# Reading a nanobody interface, swap by swap

The target, a sigma factor-like helix-turn-helix DNA-binding protein from Acetobacteraceae (possibly one domain of it): MTDNIPMITTPETVVASPYRNVKIAEKRRKGATYKQLADEFSISKERVRQIIARQERIRKQFLERINAPLRHVT

The starting nanobody: QVQLVESGGGLAQAGGSLRLSCAASGRTSSIDMMAWFRQPPGKEREFVAAGWVKVDDTYYADSVKGRFTISRDNAKNTVYLQMNSLKPEDTAVYYCAAIFLSGGSLLDFYAYWGQGTQVTVSS

Structure prediction before any mutation:
């Protein structure tokens, strides 16, 4: 995935990829270690670290966007 | 099309609790996130809390973190906002929102809004 918020290429690809990464970050906030996540999701600790770093950036960008002026409410 | 109906608002004393509900109906299967916003008197609408529908991740405004909890009941298509340790500053119209990611981008989303429920916290 790029450093930007990913664009959907297909519905199945988006559902699988974004939800796994969100889940990894959520479990980390609940106290899971990088090793525990690496083992659970069958990926390296470095990939876990990269996923979490990206998810924290996406989380910040989303919160900035959701607090910006939204489309006119009608 | 999605319809959202908020309930549970009312009058509370400072330090008290309220629980808001938002029932979603219509085309609910494609909702990405459910959220709560509020509009205090004379101020702009501000974000309160949000949660993903399909994973257990949540977001809170700093002003409510530790006091408010968003949760959902998927069987009822309902999202809740448990508001504890209420302050007069929490007085606002609270709006539920259903958020759809257009093209999968968090920068390109739209929302359906409920009509709002008034919460008034007296000192």
């Amino acid at each position: 995935m790029t450093d930007n918020i990913p664009m959907i290429t297909t519905p199945e690809t988006v559902v699988a990829s974004p939800y796994r990464n969100v889940k990894i970050a959520e479990k980390r906030r609940k106290g899971a270690t990088y090793k525990q996540l690496a083992d659970e999701f069958s990926i390296s600790k470095e990939r876990v670290r990269q996923i979490i770093a990206r998810q924290e950036r996406i989380r910040k960008q989303f919160l900035e966007r959701i607090n910006a002026p939204l489309r006119h409410v009608t | 099309q999605v319809q959202l109906v908020e309930s549970g608002g009312g009058l509370a004393q400072a330090g008290g609790s309220l629980r808001l509900s938002c029932a979603a109906s219509g085309r609910t299967s494609s909702i990405d996130m459910m959220a709560w916003f509020r509009q205090p008197p004379g101020k702009e609408r501000e974000f309160v809390a949000a949660g993903w529908v399909k994973v257990d991740d949540t977001y809170y405004a700093d002003s409510v973190k530790g006091r408010f909890t968003i949760s959902r009941d998927n069987a009822k298509n309902t999202v809740y906002l448990q508001m504890n340790s209420l302050k007069p500053e929490d007085t606002a119209v609270y709006y539920c929102a259903a958020i759809f990611l257009s093209g999968g981008s968090l920068l390109d989303f739209y929302a359906y809004w409920g009509q709002g429920t008034q919460v008034t916290v007296s000192s």

The site spanned two helical stretches of the target. One presented Tyr19 and Val22 beside charged Lys23, Glu26 and Arg29. The other mixed hydrophobic Ile58, Phe62, Leu63 and Ile66 with polar Arg59, Gln61, Arg65 and Asn67. Loop residues Ile8 and Pro69 completed the site. The nanobody's CDR2 loop reached both stretches, while CDR1, CDR3 and the framework met the second.

All structures and binding effects were computed by a model, not measured. Numbering runs sequentially along each chain, not by an antibody scheme. Swaps always refer to the binder, and each trial was compared with the working design, the best one up to that point.

## Trial 1

Asp57→Thr/Tyr59→Phe/Phe109→Tyr was predicted to be tolerated, leaving the working design unchanged. In CDR2, Thr57 still touched the target's Val22 and Glu26 but lacked aspartate's salt bridges to Arg29 and Arg59. Phe59 kept the target's Arg59 but lost Phe62 and Leu63, and binder Thr58 lost its backbone hydrogen bond. CDR3's Tyr109 preserved the aromatic packing. New contacts from binder Arg45 and Ile99 in the shifted pose may have compensated.

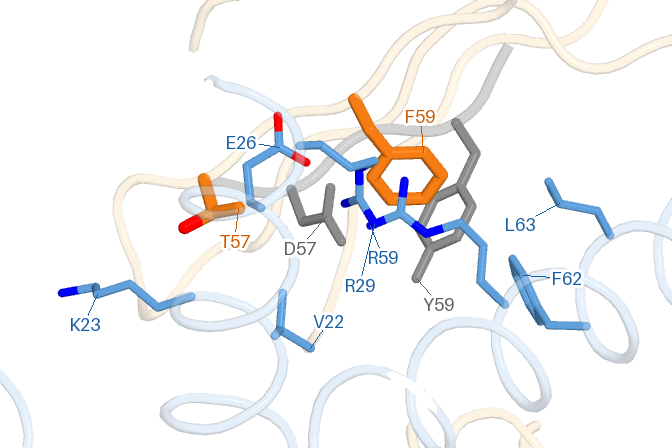
Asp57→Thr/Tyr59→Phe near the target's Glu26, Arg29, Arg59 and Phe62, with old side chains gray, new ones orange and target residues blue. The close-ups each come from a single predicted structure, whose polar contacts are dashed; the text counts only contacts that most of the models share.

## Trial 2

Tyr59→Glu/Leu106→Trp came out far behind in the prediction, with no reliable binding pose. Tyr59 had lain against the target's Arg59, Phe62 and Leu63, and CDR3's Leu106 against its Ile5, Ile58 and Phe62. Glutamate would bring charge to a largely greasy patch, and tryptophan might crowd it; either could explain the loss.

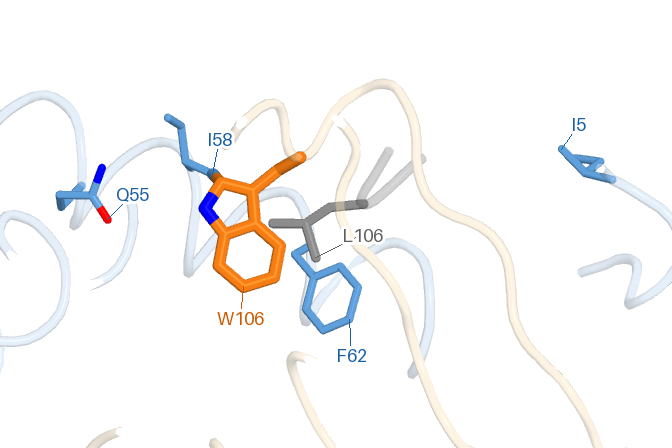
Leu106→Trp beside the target's Ile5, Ile58 and Phe62.

## Trial 3

Lys54→Arg/Leu106→Met came out ahead in the prediction and became the working design. CDR2's Arg54 rested on the target's Tyr19, as lysine had, while Met106 kept Ile58 and Phe62 but left Ile5 as the pose shifted. Arginine's flat, charged tip suits an aromatic ring, and flexible methionine can mold to a hydrophobic surface. Both are plausible contributors, though neither was tested alone.

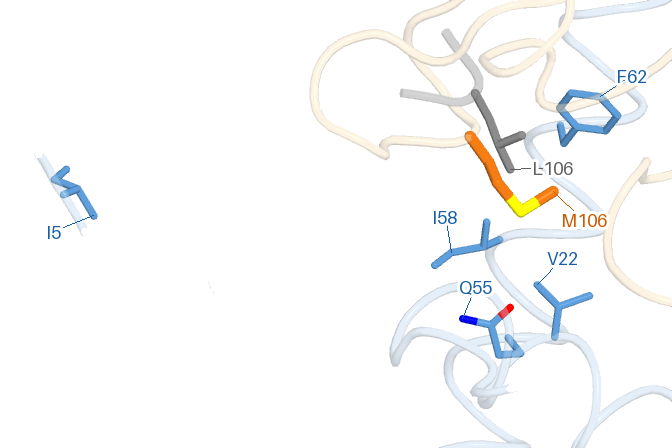
Leu106→Met with the target's Ile5, Ile58 and Phe62.

## Trial 4

Asp57→Trp/Tyr59→Trp/Leu107→Thr was predicted to be severely damaging. Trp57 turned toward the target's Tyr19 and Lys23, abandoning Val22, Glu26 and both salt bridges. Trp59 kept tyrosine's partners, and CDR3's Thr107 retained a backbone hydrogen bond to the target's Arg65 while trading Gln61 for Ile58. Binder Met33 also left the target's Phe62. The larger rings may have pushed the nanobody into a poorer fit.

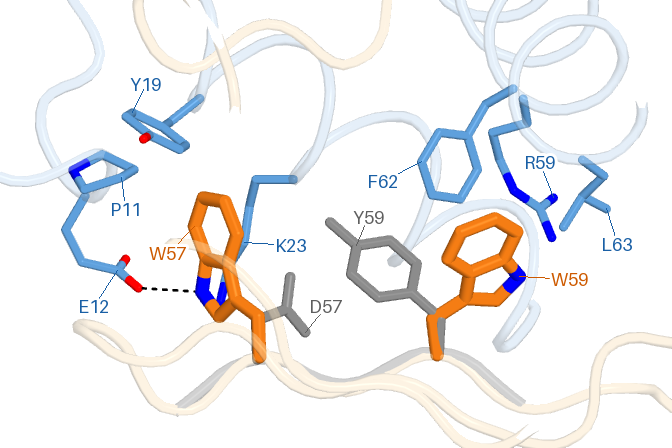
Asp57→Trp/Tyr59→Trp near the target's Tyr19, Lys23, Arg59 and Phe62, with the old binder laid onto the new pose.

## Trial 5

With Asp56→His/Ile99→Phe/Leu107→Ile, predicted binding fell far behind, and the model could not place the nanobody with confidence. CDR2's Asp56 had only grazed the target's Glu26 and Lys30, and CDR3's Ile99 its Ile66. Leu107 had touched the target's Gln61 and hydrogen-bonded to Arg65 through the backbone. A ring at 99 or branching nearer the backbone at 107 might have distorted CDR3.

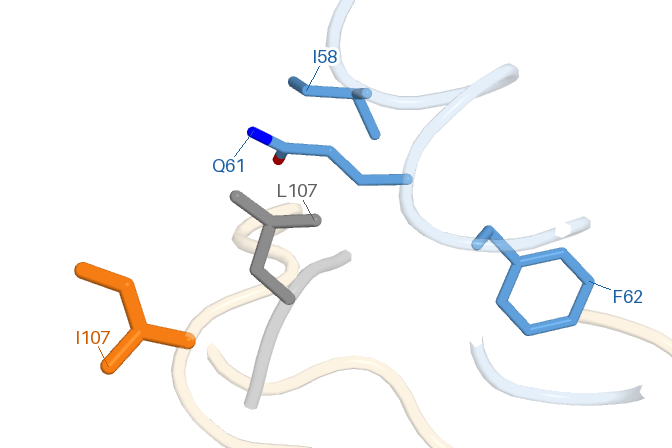
Leu107→Ile beside the target's Ile58, Gln61 and Phe62.

## Trial 6

Val55→Ile/Leu107→Val/Phe109→Leu proved strongly damaging in the prediction and yielded no dependable pose. CDR2's Val55 had nestled against the target's Tyr19 and Val22, while Phe109 had spanned Phe62, Arg65, Ile66 and Leu70. All three replacements were hydrophobic, so shape probably mattered: leucine lacks phenylalanine's broad face, and valine has less reach than leucine.

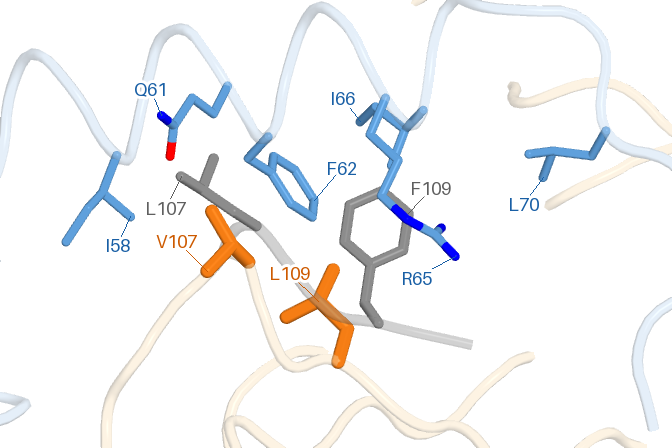
Phe109→Leu/Leu107→Val against the target's Gln61, Phe62, Arg65 and Ile66.

## Trial 7

The prediction put Met33→Ile/Arg54→His/Phe109→Val far behind, again without a trustworthy pose. CDR1's Met33 and CDR3's Phe109 had both touched the target's Phe62, and Arg54 its Tyr19. Shorter side chains may have failed to reach these rings. Tyrosine had been tolerated at 109, whereas leucine and valine appeared in poor variants, suggesting a preference for an aromatic residue.

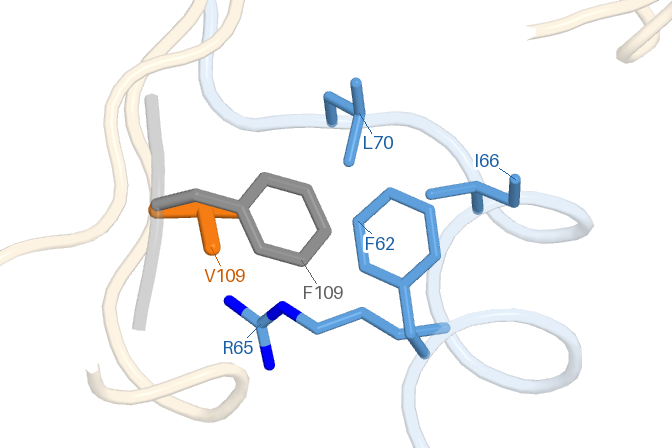
Phe109→Val facing the target's Phe62, Arg65, Ile66 and Leu70.

## Trial 8

Thr58→Val/Tyr59→Trp/Ile99→Met was predicted to do heavy damage. In the shifted pose, CDR2's Val58 lost threonine's backbone hydrogen bond to the target's Arg59. Trp59 retained its neighbors, and Met99 and Leu107 gained contact with the target's Phe62, so added packing did not ensure improvement. The lost bond is an incomplete explanation, since it had also disappeared in the tolerated first trial.

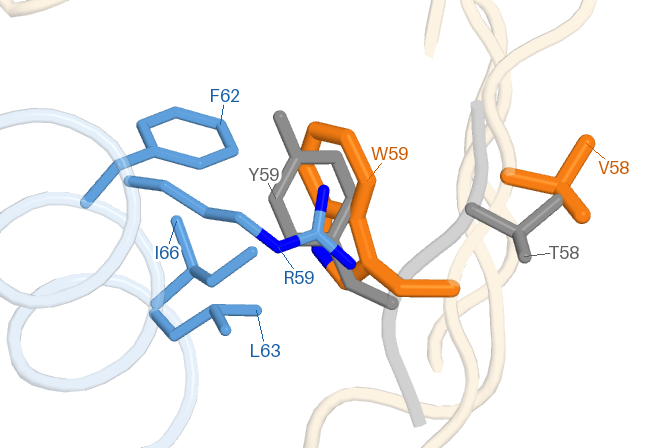
Tyr59→Trp/Thr58→Val near the target's Arg59, Phe62 and Leu63.

## Trial 9

Asp32→Asn/Val53→Thr/Ser102→Arg was predicted to be advantageous, and all three swaps were carried forward. CDR1's Asn32 kept aspartate's hydrogen bond to the target's Tyr19 without the charge. CDR2's Thr53 came just within reach of that ring, while CDR3's position 102 remained without a steady partner. The pose shifted, but these small contact changes did not explain the gain.

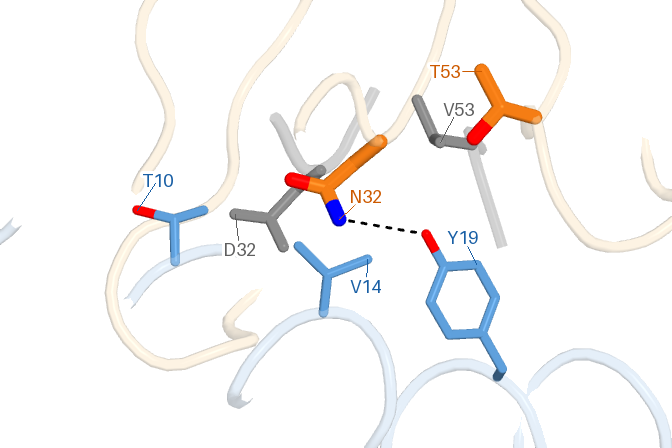
Asp32→Asn/Val53→Thr near the target's Thr10, Val14 and Tyr19.

## Trial 10

Ile31→Asp/Asp57→Gly/Tyr110→Leu fell far behind in the prediction, and no convincing pose emerged. CDR1's Ile31 had brushed the target's Tyr19, and CDR3's Tyr110 had leaned on Val73. Glycine at 57 removed the side chain responsible for both packing and salt bridges. Unlike the threonine tolerated earlier, it could not fill that space and might have loosened CDR2.

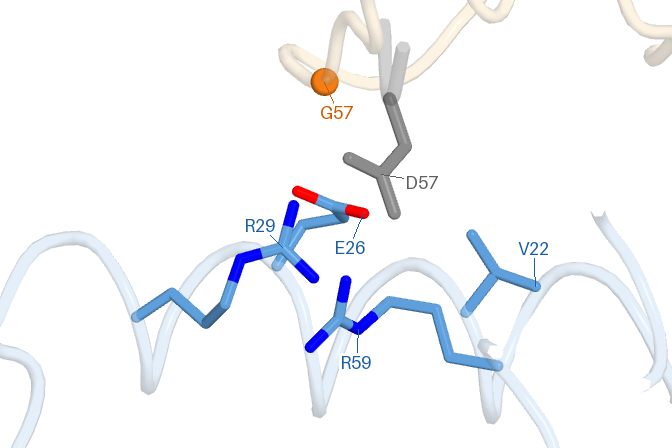
Asp57→Gly opposite the target's Val22, Glu26, Arg29 and Arg59.

## Trial 11

For Arg27→Trp/Thr58→Ala/Leu101→Tyr, the predicted damage was large and the pose uncertain. Neither CDR1's Arg27 nor CDR3's Leu101 had held a steady target contact. Thr58 had bonded to the target's Arg59 through its backbone, which alanine could also do in principle. The contacts offered no clear cause, though altered loop shape was possible.

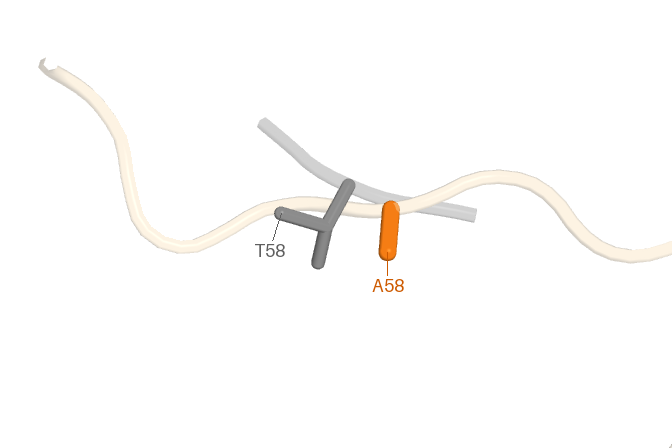
Thr58→Ala, with no target residue close enough to be drawn.

## Trial 12

Asn32→Gln/Met106→Leu/Tyr110→Leu came out a long way behind in the prediction. The longer Gln32 lost the hydrogen bond to the target's Tyr19, and Leu110 lost contact with Val73. Leu106 touched the target's Ile58 and Phe62, just as methionine had. The result fitted a preference for methionine at 106, but the other swaps and a shifted pose prevented firm attribution.

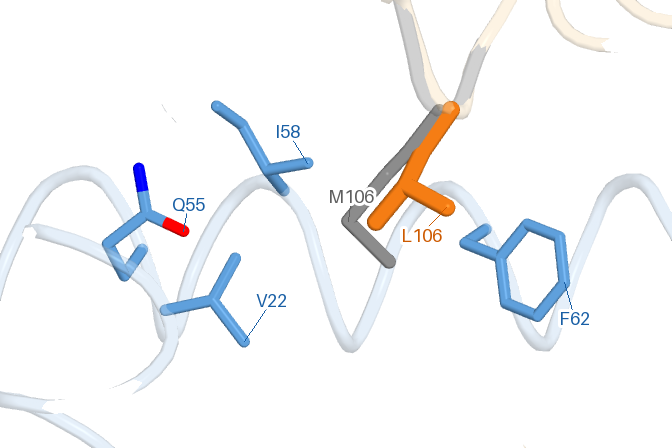
Met106→Leu beside the target's Ile58 and Phe62.

## Trial 13

Thr28→Ile/Leu101→Phe/Gly103→Asn moved ahead in the prediction and became the working design. None of these positions, one in CDR1 and two in CDR3, touched the target steadily before or after. As the pose shifted, Leu107 gained the target's Phe62 and Asn32 lost its hydrogen bond to Tyr19, which was evidently dispensable here. The benefit may have come indirectly, through loop shape.

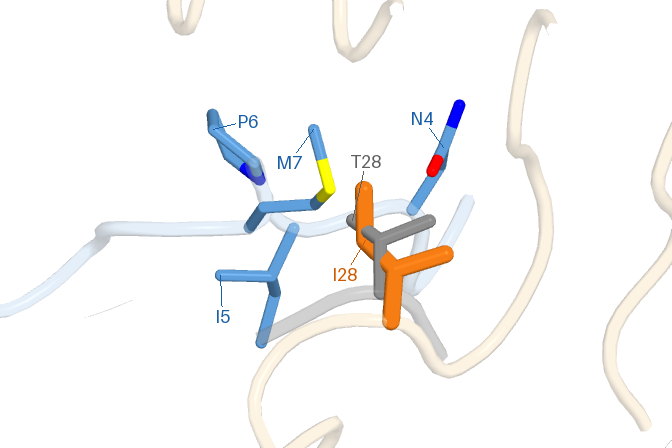
Thr28→Ile near the target's Asn4, Ile5, Pro6 and Met7, with the old binder laid onto the new pose.

## Trial 14

Gly26→Thr/Arg27→Asn/Ser29→Phe came out about level in the prediction and was not adopted. These CDR1 positions lacked steady target contacts with either set of side chains. Their distance from the interface probably let them absorb substantial changes in size and charge.

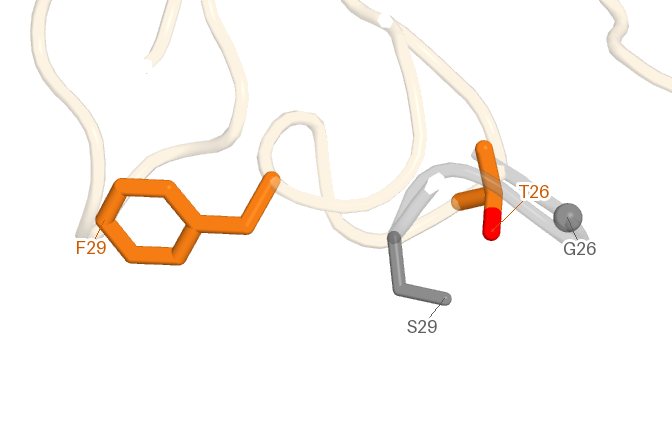
Ser29→Phe/Gly26→Thr, with the old binder laid onto the new pose and no target residue near enough to draw.

## Trial 15

Asp57→Lys/Ile99→Thr was predicted to be highly damaging, leaving the model without a settled pose. Lysine put a positive charge where aspartate had paired with the target's Arg29 and Arg59, making repulsion a likely contributor. Thr99 also introduced polarity where isoleucine had skimmed the target's hydrophobic Ile66.

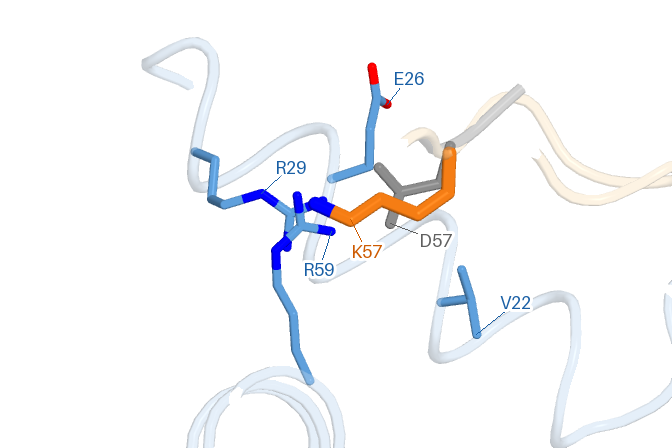
Asp57→Lys near the target's Glu26, Arg29 and Arg59, with the variant laid onto the earlier design's pose.

## Trial 16

Thr53→Val/Asp57→Glu/Tyr110→Arg trailed far behind in the prediction. Glu57 kept the packing and the salt bridge to the target's Arg29 but lost the one to Arg59, and Thr58's backbone bond disappeared too. Val53 gained the target's Met7, Asn32 regained Tyr19, and Asp56 paired with Lys30 while approaching like-charged Glu26. Position 110 had no steady partner either way. Glutamate's extra length may have misaligned CDR2 despite preserving the charge.

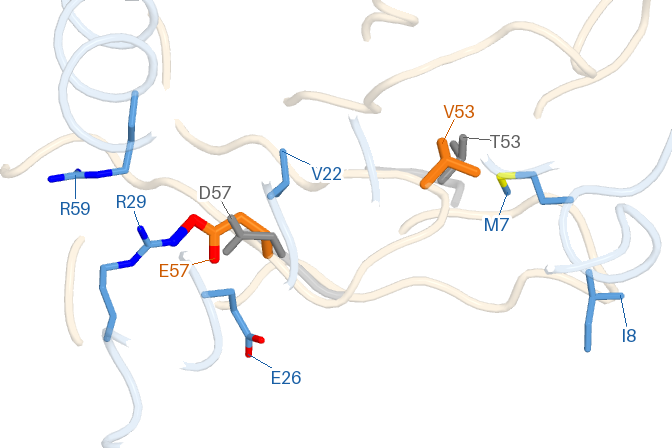
Asp57→Glu/Thr53→Val among the target's Met7, Glu26, Arg29 and Arg59.

## Trial 17

Ile28→Val/Thr53→Arg/Leu107→Lys brought severe predicted damage. Positions 28 and 53 remained without steady target contacts. In the shifted pose, Lys107 kept the backbone hydrogen bond to the target's Arg65 but lost leucine's packing on Gln61 and Phe62. Trading hydrophobic contact for a positive charge near an arginine plausibly contributed.

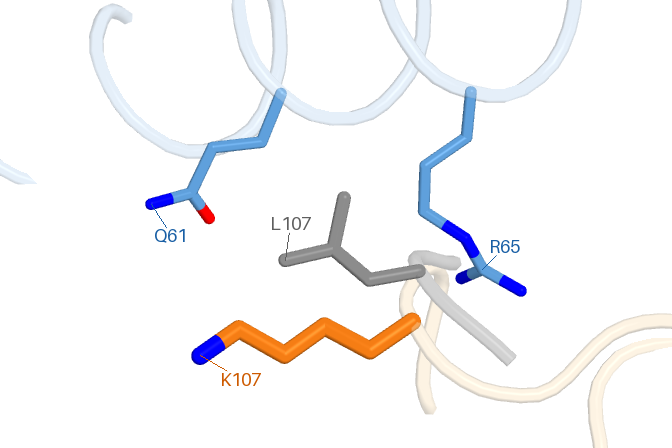
Leu107→Lys beside the target's Gln61 and Arg65, with the old binder laid onto the new pose.

## Trial 18

Ser29→Glu/Thr58→Phe/Leu107→Phe ended far behind in the prediction. Binder position 29 stayed clear of the target, and both new phenylalanines preserved their backbone hydrogen bonds. Phe107 kept the target's Gln61 but exchanged Phe62 for Ile58. Meanwhile, binder Phe101 reached the target's Phe62, and Val55 reached Lys23. The bulkier rings may have forced a less favorable pose, though the contacts left the cause open.

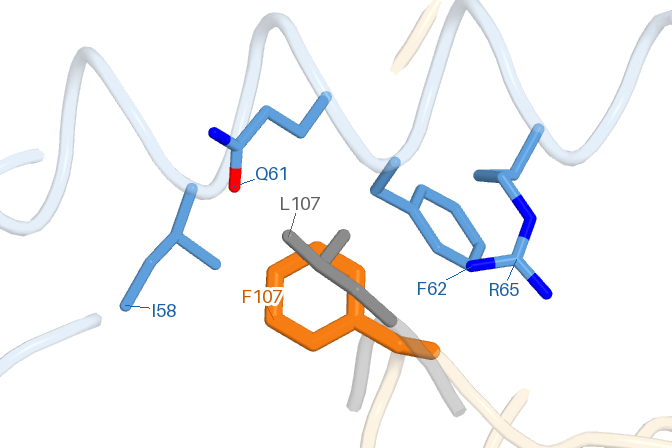
Leu107→Phe against the target's Ile58, Gln61, Phe62 and Arg65.

## Trial 19

Gly26→Val/Ser29→Phe/Arg54→Glu was predicted to be very damaging. The CDR1 positions still made no steady contact, Glu54 still touched the target's Tyr19, and Phe101 gained the target's Phe62 as the pose shifted. Because Phe29 and a different swap at 26 had been tolerated in trial 14, suspicion fell on Glu54. A negative charge is generally a poorer partner than arginine for an aromatic face.

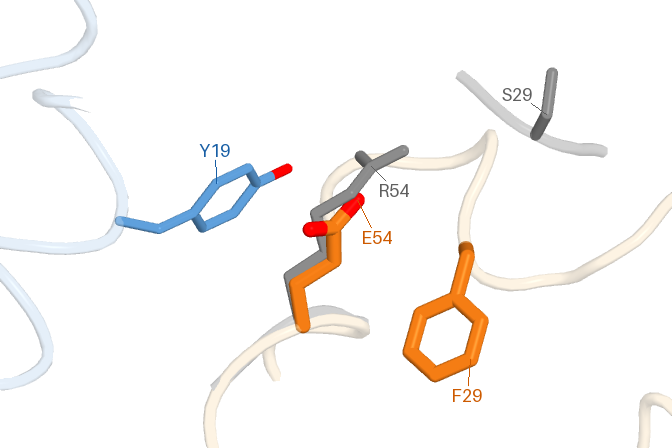
Arg54→Glu beside the target's Tyr19, with the old binder laid onto the new pose.

## The final design and what the target favors

The best design came from trial 13 and carried Thr28→Ile/Asp32→Asn/Val53→Thr/Lys54→Arg/Leu101→Phe/Ser102→Arg/Gly103→Asn/Leu106→Met. It came out far ahead of the start in the prediction, with moderate confidence in its modelled interface.

Its sequence: QVQLVESGGGLAQAGGSLRLSCAASGRISSINMMAWFRQPPGKEREFVAAGWTRVDDTYYADSVKGRFTISRDNAKNTVYLQMNSLKPEDTAVYYCAAIFFRNGSMLDFYAYWGQGTQVTVSS

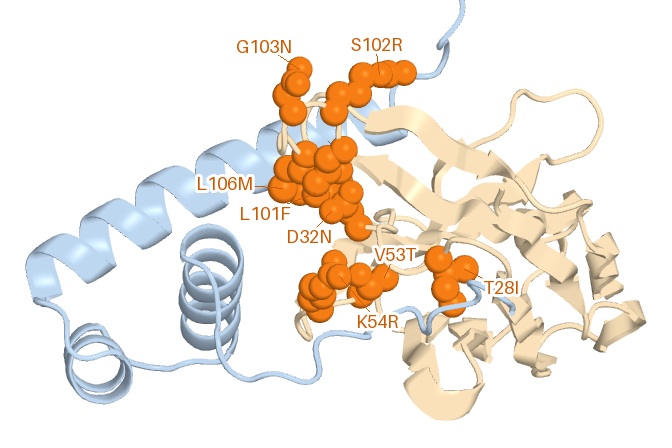
The final complex, with the target pale blue, the binder pale orange and side chains that differ from the start as orange spheres.

The predictions favored hydrophobic cover around the target's Phe62, supplied by binder Met33, Tyr59, Met106, Leu107 and Phe109, with framework Phe37 and Phe47 against the target's Ile66. The preferred pattern was tyrosine or phenylalanine at 59 and 109, flexible methionine at 106, and leucine at 107, whose backbone bonded to the target's Arg65.

At the target's Tyr19 and Val22, the predictions favored binder Trp52 and Val55, with a long, positive side chain at 54 against the tyrosine. Short, acidic Asp57 bridged the target's Arg29 and Arg59, although threonine was tolerated alongside other changes. Binder Thr58 added a backbone bond to that same Arg59.

Because swaps always came in groups, the cautions remain inferences. The predictions argued against tryptophan at binder positions 57, 59 and 106, negative charge at 54 or 59, glycine or longer charged residues at 57, and loss of the ring at 109. They also favored keeping Thr58, Ile99 and Leu107, whose replacements all appeared in much poorer variants. Loop positions outside the direct interface offered more room for change, provided the central packing survived.